# Changing a nanobody against a Sphaerobacter response regulator receiver protein

The starting design is a 114-residue nanobody whose CDR2, CDR3 and framework all meet the target, a response regulator receiver protein from Sphaerobacter (possibly just one domain of it).

Target sequence: MQYSHAMKDVAMQFVLLDPNPDSAAEVRYVLSEAGHDVALATTIDEACRAAVLTSPDAVLVSTTATQIDVRLLRDKLQQLNYTGPILRIEPGME

Starting nanobody: QVQLQESGGGLVQAGGSLRLSCAASGSISSNDAMGWYRQAPGKQREFVAISFGTLTLYAGSVKGRFTISRDNAKNTVYLQMNSLEPEDTAVYYCNVQTSTGEYWGQGTQVTVSA

A model of the two together, with the target as the first chain:
């Protein structure tokens, strides 16, 4: 009996930059339940290291992280040849 | 450059529904993120929903009531808004994020009356 394969869901890779560990865990849980892989980061430098290690499809930044300089994050990611989007998201998402 | 055209806003009674559309033109890829943000008077613009690849995320305040969908062939993103509440009253903005930048539509007013 031959099986035809029909792969529907493509798992994506994300780096989540969120200095708040509780909200970060919540967002990671939601993304993992949807079948995606998430590397957590609490600082710009951690996010950049995670981006090099995991080659993410997108970098996510919590909108409540007012101490995060998104311009600096973007500049550093560009220097590392990251070409994906940087998505601003809110904690408590689904 | 990317140009965005929203439509579908208006006045609706609480409990009602609206469907927003946003057509993107110009240099856009199926790998670009498309989404919706909103801004009520006197408040900061807030995230509503985003579609990127197989990722779909919603703000907790709209979970279960709003559904984002995307037609990549038409470069169009939709927001189906059900069970609307007066607190959903805002200008709704379409957003596209590409590798080179972020683009915003002009916004469409949604007003939910009690």
């Amino acid at each position: 009996m031959q099986y035809s394969h029909a792969m529907k869901d493509v798992a994506m890779q994300f780096v989540l930059l969120d200095p708040n560990p509780d909200s970060a865990a919540e967002v990671r849980y939601v993304l993992s339940e949807a079948g995606h892989d998430v590397a957590l980061a609490t600082t710009i430098d951690e996010a950049c290291r995670a981006a090099v290690l995991t080659s993410p499809d997108a970098v996510l930044v919590s909108t409540t992280a007012t101490q995060i300089d998104v311009r600096l994050l973007r500049d550093k990611l560009q220097q590392l040849n990251y070409t994906g989007p940087i998505l601003r998201i809110e904690p408590g998402m689904e | 450059q990317v140009q965005l055209q929203e439509s579908g806003g208006g006045l609706v009674q609480a409990g009602g529904s609206l469907r927003l559309s946003c057509a993107a033109s110009g240099s856009i890829s199926s790998n670009d993120a498309m989404g919706w943000y909103r801004q009520a008077p006197g408040k900061q613009r807030e995230f509503v929903a985003i579609s990127f690849g197989t990722l779909t995320l919603y703000a907790g305040s709209v979970k279960g009531r709003f559904t984002i969908s995307r037609d990549n062939a038409k470069n169009t993103v939709y927001l189906q808004m059900n069970s609307l509440e007066p607190e959903d009253t805002a200008v709704y903005y379409c957003n596209v994020q590409t590798s080179t930048g972020e683009y915003w539509g002009q916004g469409t007013q949604v007003t939910v009356s009690a």

Residues are numbered sequentially along each chain, without an antibody numbering scheme. Every structure and outcome here is computed, not measured.

In CDR2, binder F52 lies against target M12, F14, D57, A58, P85 and L87, flanked by binder I50 on target L87 and binder L55 on target F14. Binder L57 and Y58 meet the target's tail at M93 and E94. In CDR3, binder Q97 rests on target L87, binder S99 touches target T83, and binder E102 forms a salt bridge with target R88. Framework residues Y37, F47 and K63 contact the target between R88 and E94.

Each change is made in the binder, and each mutant is compared with the parent, the best design so far.

## L55V/Q97D

Would L55V/Q97D strengthen the binder's predicted grip?

Result: No, it weakens the modelled grip greatly.

Valine shortens the side chain that reaches target F14, while aspartate puts a charge where glutamine lay on target L87. No reliable pose emerges, so the blame cannot be assigned. The starting design remains the parent.

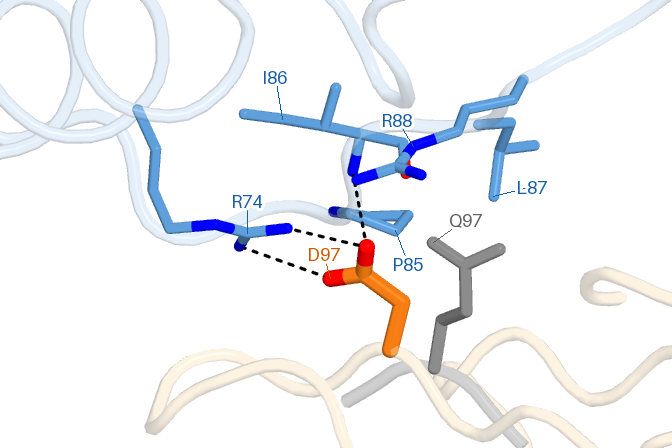
Q97D near target R74, I86 and L87, with the old side chain gray, the new one orange and target residues blue. These views use one predicted model apiece and draw its polar contacts as dashes; only those that persist from model to model count as bonds in the text.

## Q97D/S99G

Does Q97D/S99G leave predicted binding intact?

Result: Yes, and it improves the prediction by a large margin.

Binder residue 97 trades its contact with target L87 for a salt bridge to R74, a hydrogen bond to the I86 backbone and packing against P85 and I86. Binder G99 gives up serine's contact with target T83 and bonds to R74 through its backbone. Binder F47 gains target I89, though binder T54 loses a hydrogen bond to target V10.

Aspartate also featured in the previous mutant, so its value seems to depend on its company: glycine may let the loop settle against the arginine, or valine may have masked a benefit. This mutant becomes the parent.

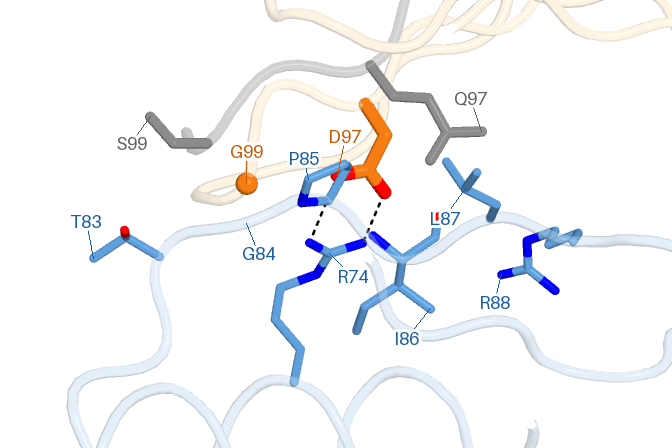
Q97D and S99G with target R74, T83, P85 and I86.

## L57N/G101L

How does L57N/G101L affect the predicted favourability of binding?

Result: It goes down sharply.

Binder L57 sits against target L31 and M93, a greasy setting that probably suits asparagine poorly. Leucine adds bulk where binder G101 only grazed target R74. The mutant has no dependable pose and is dropped.

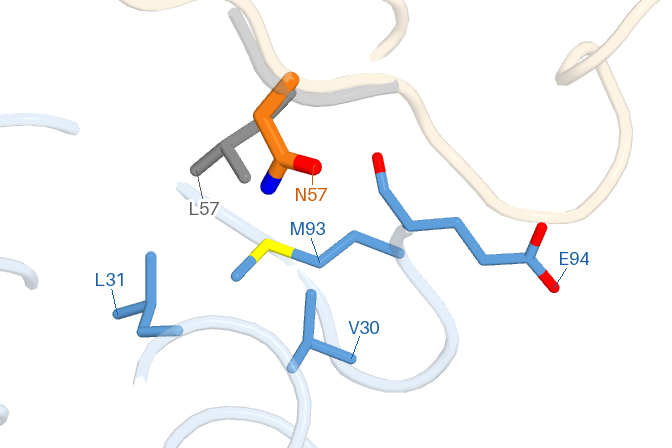
L57N laid onto the parent's pose, near target L31 and M93.

## F52D/L57R

Is predicted binding preserved, improved or reduced following F52D/L57R?

Result: Greatly reduced.

Both changes put charge on largely nonpolar surface. Aspartate removes the ring covering target M12, F14, P85 and L87 and might be repelled by target D57, while arginine replaces the leucine on target L31 and M93. With no convincing pose, these remain inferences, and the parent stands.

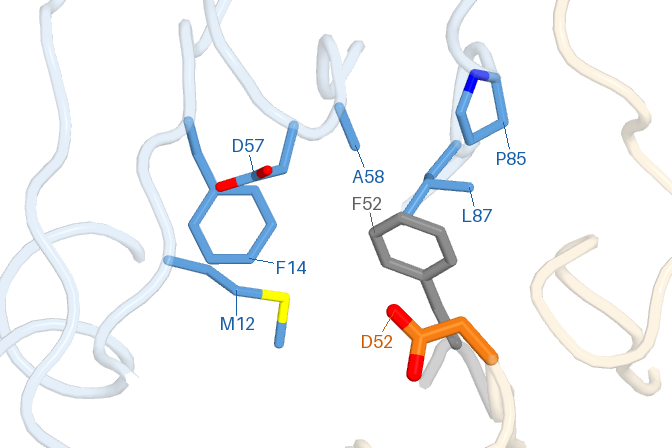
F52D laid onto the parent's pose, among target M12, F14, D57, P85 and L87.

## Y58R/G99D

By the computed estimate, does Y58R/G99D strengthen, weaken or preserve binding?

Result: It weakens binding greatly, by this estimate.

In the parent, binder Y58 bonds to target E94 and binder G99 to target R74, both through their own backbones. Adding complementary charges looks attractive, yet the complex cannot be placed reliably. Position 99 may lack room for aspartate. Neither change is kept.

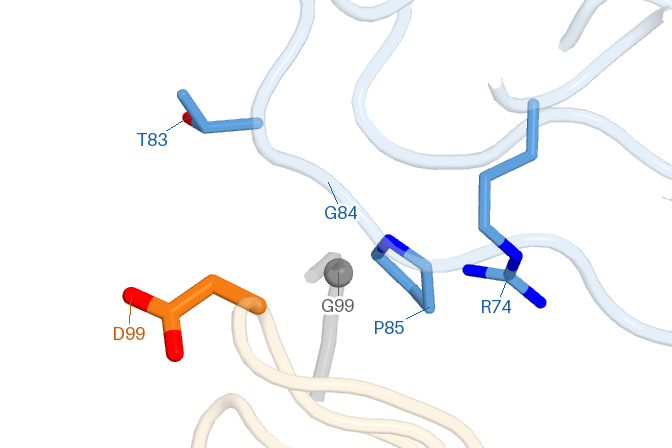
G99D near target R74, T83 and P85.

## I50L/G99Q

Does I50L/G99Q weaken or strengthen predicted binding?

Result: It weakens it severely.

Leucine keeps the nonpolar character of binder I50 but alters the shape presented to target L87. Glutamine again adds a side chain to the glycine bonded to target R74. No trustworthy pose separates their effects, and the parent is retained.

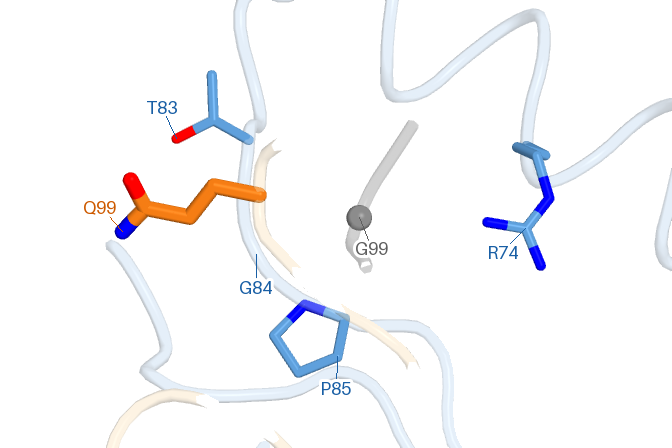
G99Q beside target R74, T83 and P85.

## A33F/D97F

Would A33F/D97F tighten the modelled grip?

Result: No, it loosens it drastically.

Binder A33, in CDR1, and D97 both touch target P85, so two new rings could crowd that spot. Phenylalanine also cannot make the salt bridge to target R74. The pose is too uncertain to interpret, and the mutant is set aside.

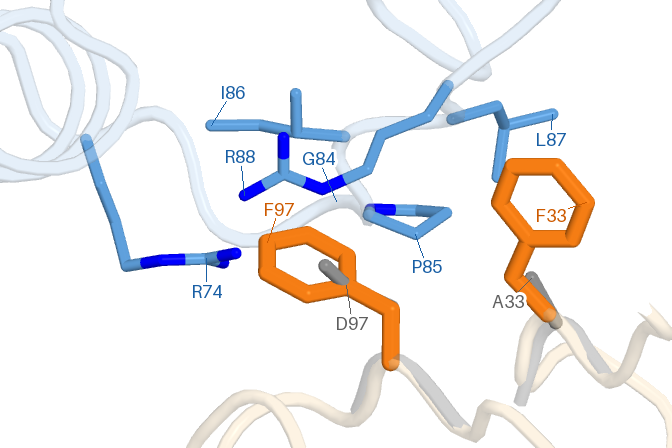
A33F and D97F laid onto the parent's pose, around target R74, P85 and I86.

## F52Y/D97Y

Does F52Y/D97Y leave computed binding intact?

Result: No, it is predicted to impair binding.

The binder shifts. Its Y52 gains a hydrogen bond to the target D57 backbone but loses target F14 and L87. Binder Y97 still lies on target P85 and I86, without the R74 salt bridge or the I86 hydrogen bond. Binder T54 picks up target D9 and V10, while binder F47 and L57 leave target M93. The new contacts apparently fail to repay the losses, so the parent stays.

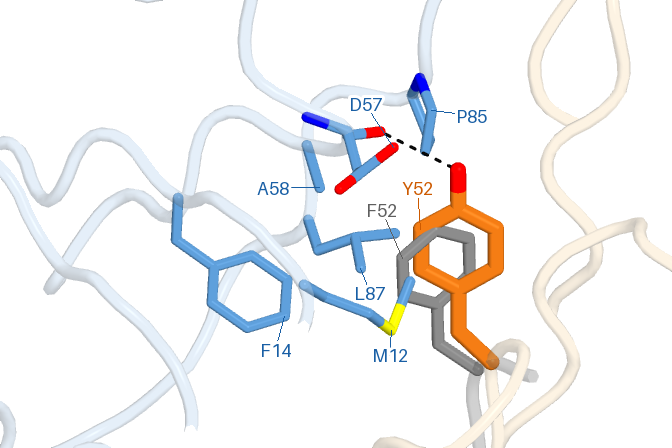
F52Y with target M12, F14, D57, P85 and L87.

## I50H/D97E

What does I50H/D97E do to the modelled favourability of binding?

Result: It goes down steeply.

Histidine brings a polar ring to the contact with target L87. Glutamate keeps the negative charge, but its extra carbon may spoil the geometry that lets aspartate reach both target R74 and the I86 backbone. Either could explain the lack of a reliable pose, and both are discarded.

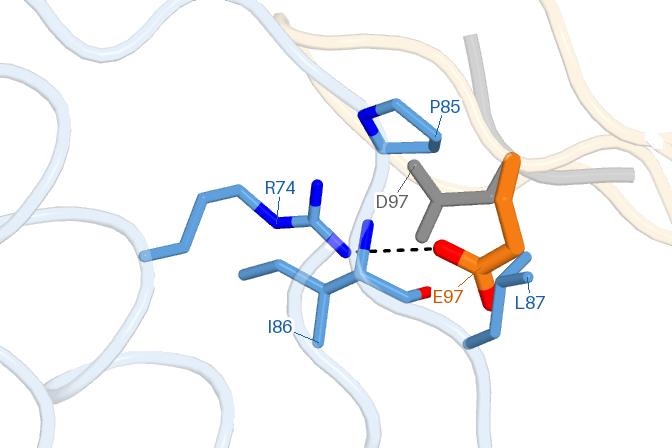
D97E near target R74, P85 and I86.

## L55N/G99A

Following L55N/G99A, is expected binding preserved, improved or reduced?

Result: Reduced, by a large amount.

The pose moves. Binder N55 touches target M12 instead of F14, and the backbone of binder A99 bonds to target Q78 instead of R74. Binder F52 also loses target F14, which binder L57 picks up, and binder D97 loses target P85. A polar residue on nonpolar surface, an added methyl in the loop, or both may be responsible. The parent is unchanged.

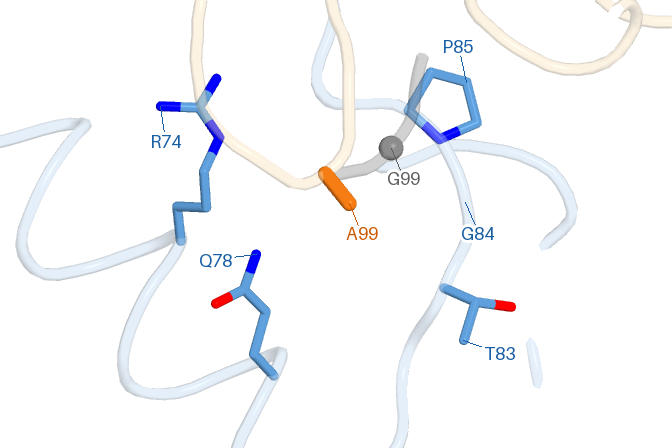
G99A with target R74, Q78 and P85.

## T100A/G101V

What is the best estimate for T100A/G101V: stronger, weaker or preserved binding?

Result: Preserved, by this computed estimate.

Binder T100 only brushes target R74 and Q78, and A100 forms a backbone hydrogen bond to Q78. Binder V101 stays as marginal to target R74 as glycine was. These side chains seem peripheral, and with no clear gain the parent is kept.

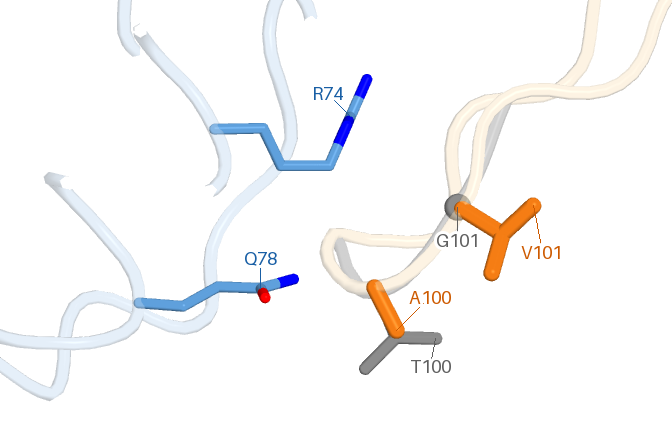
T100A and G101V near target R74 and Q78.

## A33S/L57F

Does A33S/L57F weaken or strengthen modelled binding?

Result: It weakens it.

Binder S33 still meets target P85, and binder F57 still meets target L31 and M93. Binder L55 gains target M12 and H36, but the backbone hydrogen bond between binder G60 and target G92 disappears. The larger ring may disturb the target's tail, though the contacts do not clearly explain the drop. The parent stays.

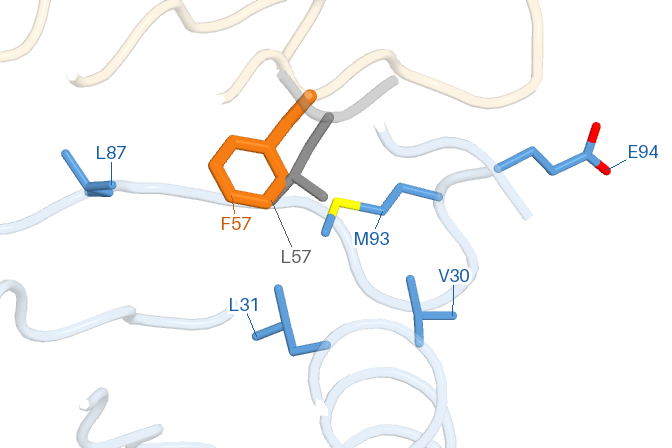
L57F beside target L31, M93 and E94.

## L55F/D97I

Would L55F/D97I give a stronger predicted hold on the target?

Result: No, a far weaker one.

Phenylalanine offers target F14 more nonpolar surface than leucine, whereas isoleucine can neither pair with target R74 nor hydrogen-bond through its side chain to target I86. No credible pose is found to show what each does. The mutant is dropped.

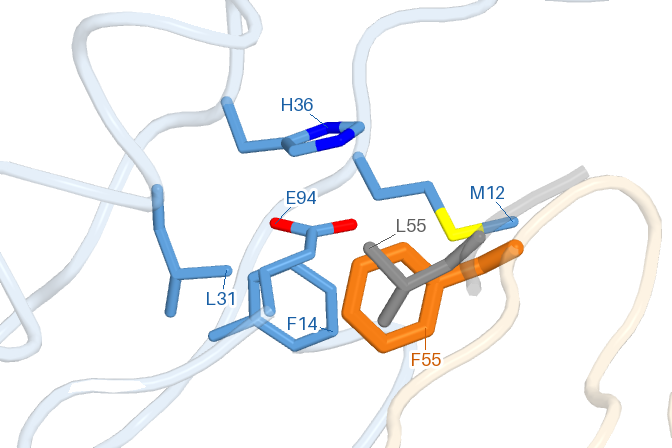
L55F near target M12, F14, L31 and H36.

## F52L/Y58H

Is modelled binding left intact by F52L/Y58H?

Result: No, it is badly impaired.

Binder L52 retains target M12 and P85 but loses D57, A58, F14 and L87. Binder H58 keeps the backbone bond to target E94, and binder A33 gains target L87. The likelier cause is that leucine cannot cover the patch that the flat ring did. The parent stands.

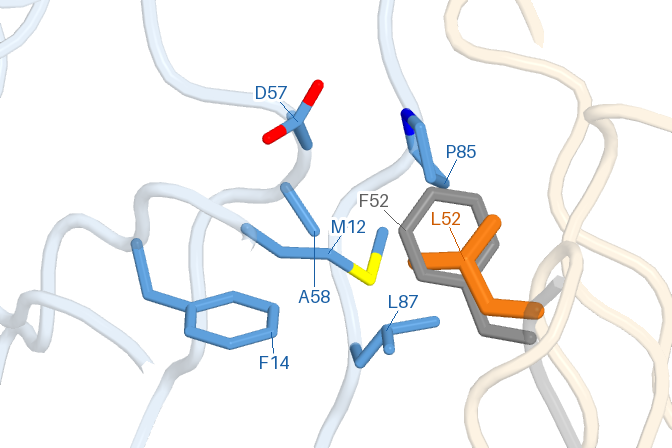
F52L among target M12, F14, A58, P85 and L87.

## T54S/D97Y

How is the computed favourability of binding affected by T54S/D97Y?

Result: It falls a long way.

Binder T54 hardly reaches target K8 and M12, whereas S54 rests on target V10 and bonds to its backbone. Binder Y97 lies on target I86 and L87, but aspartate's polar contacts vanish, as does the bond from binder G99 to target R74. Releasing that arginine probably outweighs the gain at V10. Neither change is kept.

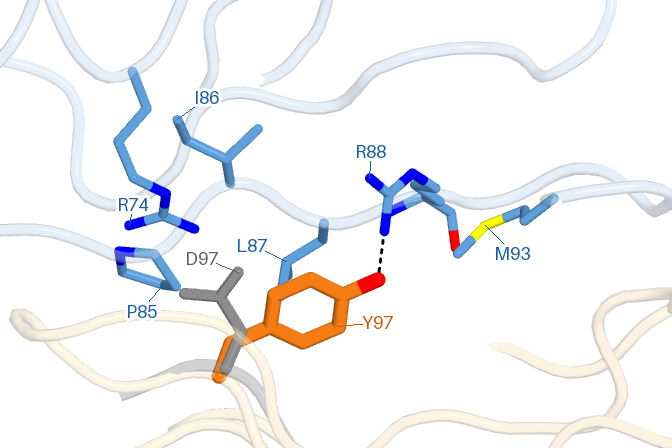
D97Y with target R74, P85, I86 and L87.

## L55F/G101E

Is predicted binding preserved, improved or reduced with L55F/G101E?

Result: Improved.

Where leucine touched target F14, binder F55 spreads across M12, F14, L31 and H36. Binder F52 loses target F14 and binder L57 loses target L31, while the backbone of binder T100 gains a bond to target Q78. Binder E101 only skims target R74, with no salt bridge.

The ring's wider coverage is the likelier benefit, although the changes are not tested apart. This also points to isoleucine as the problem in L55F/D97I. The mutant becomes the parent.

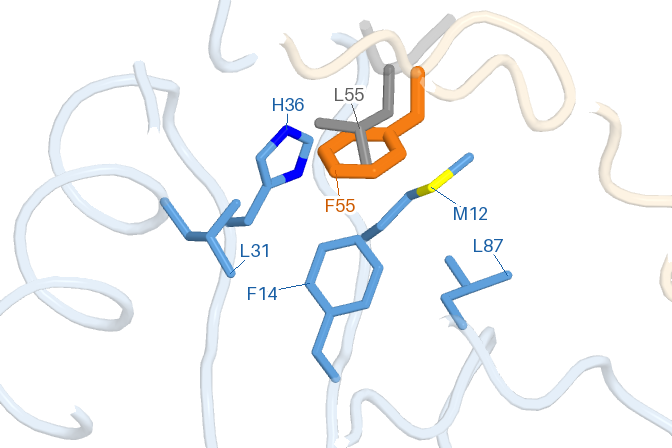
L55F against target M12, F14, L31 and H36.

## L57P/Y58L

By the computed estimate, does L57P/Y58L strengthen, weaken or preserve binding?

Result: It strengthens binding, by this estimate.

Binder P57 keeps target M93 but loses leucine's contact with I89, and binder L58 preserves the backbone bond to target E94. Binder F55 trades target H36 for L87, while binder D97 and E102 lose some packing but keep their salt bridges. The contacts do not account for the gain; proline may stiffen the backbone in a suitable shape. Both changes pass into the new parent.

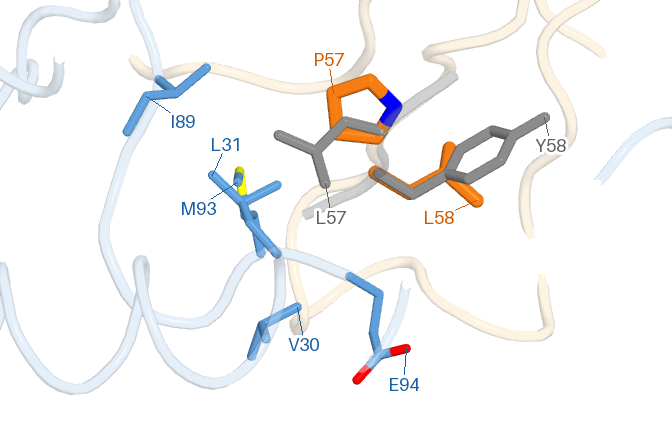
L57P and Y58L near target I89, M93 and E94.

## I50F/D97W

Does I50F/D97W weaken or strengthen the predicted interaction?

Result: It weakens it greatly.

Binder F50 stays on target L87, but binder F52 loses that contact, perhaps through crowding. Binder F55 leaves target M12 and gains target L60 and M93. Binder W97 lies on target P85 and I86 without the R74 salt bridge or I86 hydrogen bond, again suggesting that bulk cannot replace those polar links. The parent is retained.

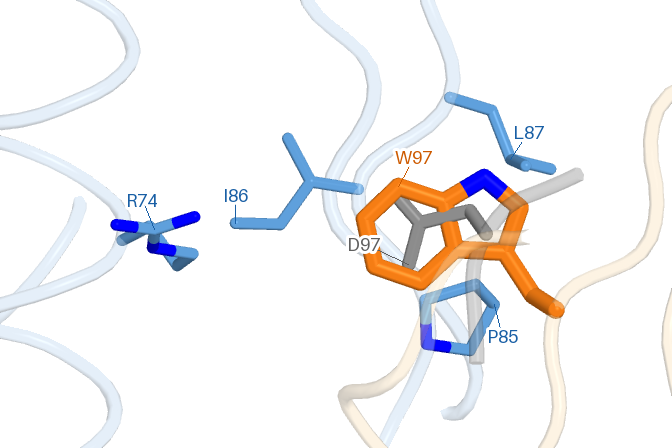
D97W with target R74, P85, I86 and L87.

## The best design

The best design carries L55F/L57P/Y58L/Q97D/S99G/G101E. It has a confidently modelled interface and is predicted to bind far better than the start.

Final nanobody: QVQLQESGGGLVQAGGSLRLSCAASGSISSNDAMGWYRQAPGKQREFVAISFGTFTPLAGSVKGRFTISRDNAKNTVYLQMNSLEPEDTAVYYCNVDTGTEEYWGQGTQVTVSA

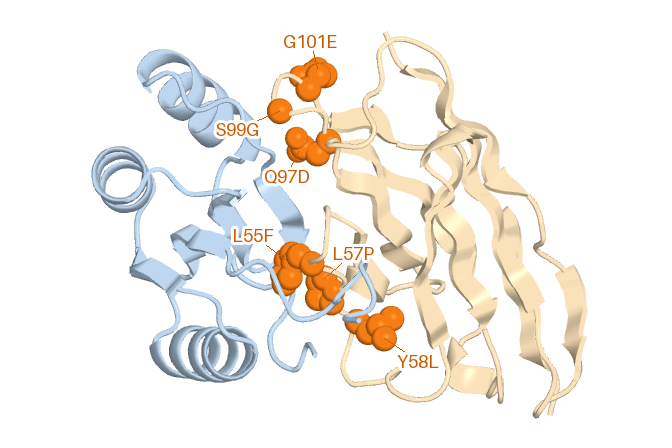
The final complex, with the target pale blue, the binder pale orange and side chains that differ from the start as orange spheres.

## What this target wants from a binder

The predictions favor nonpolar cover over target M12, F14, L31, P85 and L87, supplied by binder F52 and F55, with isoleucine at 50 and alanine at 33 alongside. At target R74 they favor a short acid at binder 97 together with glycine at 99, a pairing that gives a salt bridge and backbone hydrogen bonds.

Along the target's tail, the favored design has compact, nonpolar P57 against target M93, with binder residues 58 and 60 bonding backbone to backbone with target E94 and G92. Binder Y37, F47, K63 and E102, never varied, also hold this region, the last two through salt bridges to target E94 and R88. Binder positions 100 and 101 appear more tolerant.

The predictions argue against replacing binder D97 or F52, adding a side chain at 99, shrinking 55, or putting polar or charged residues at 50, 55 or 57. Because every mutant carries two changes, these preferences are inferred from patterns across mutants and remain untested in the laboratory.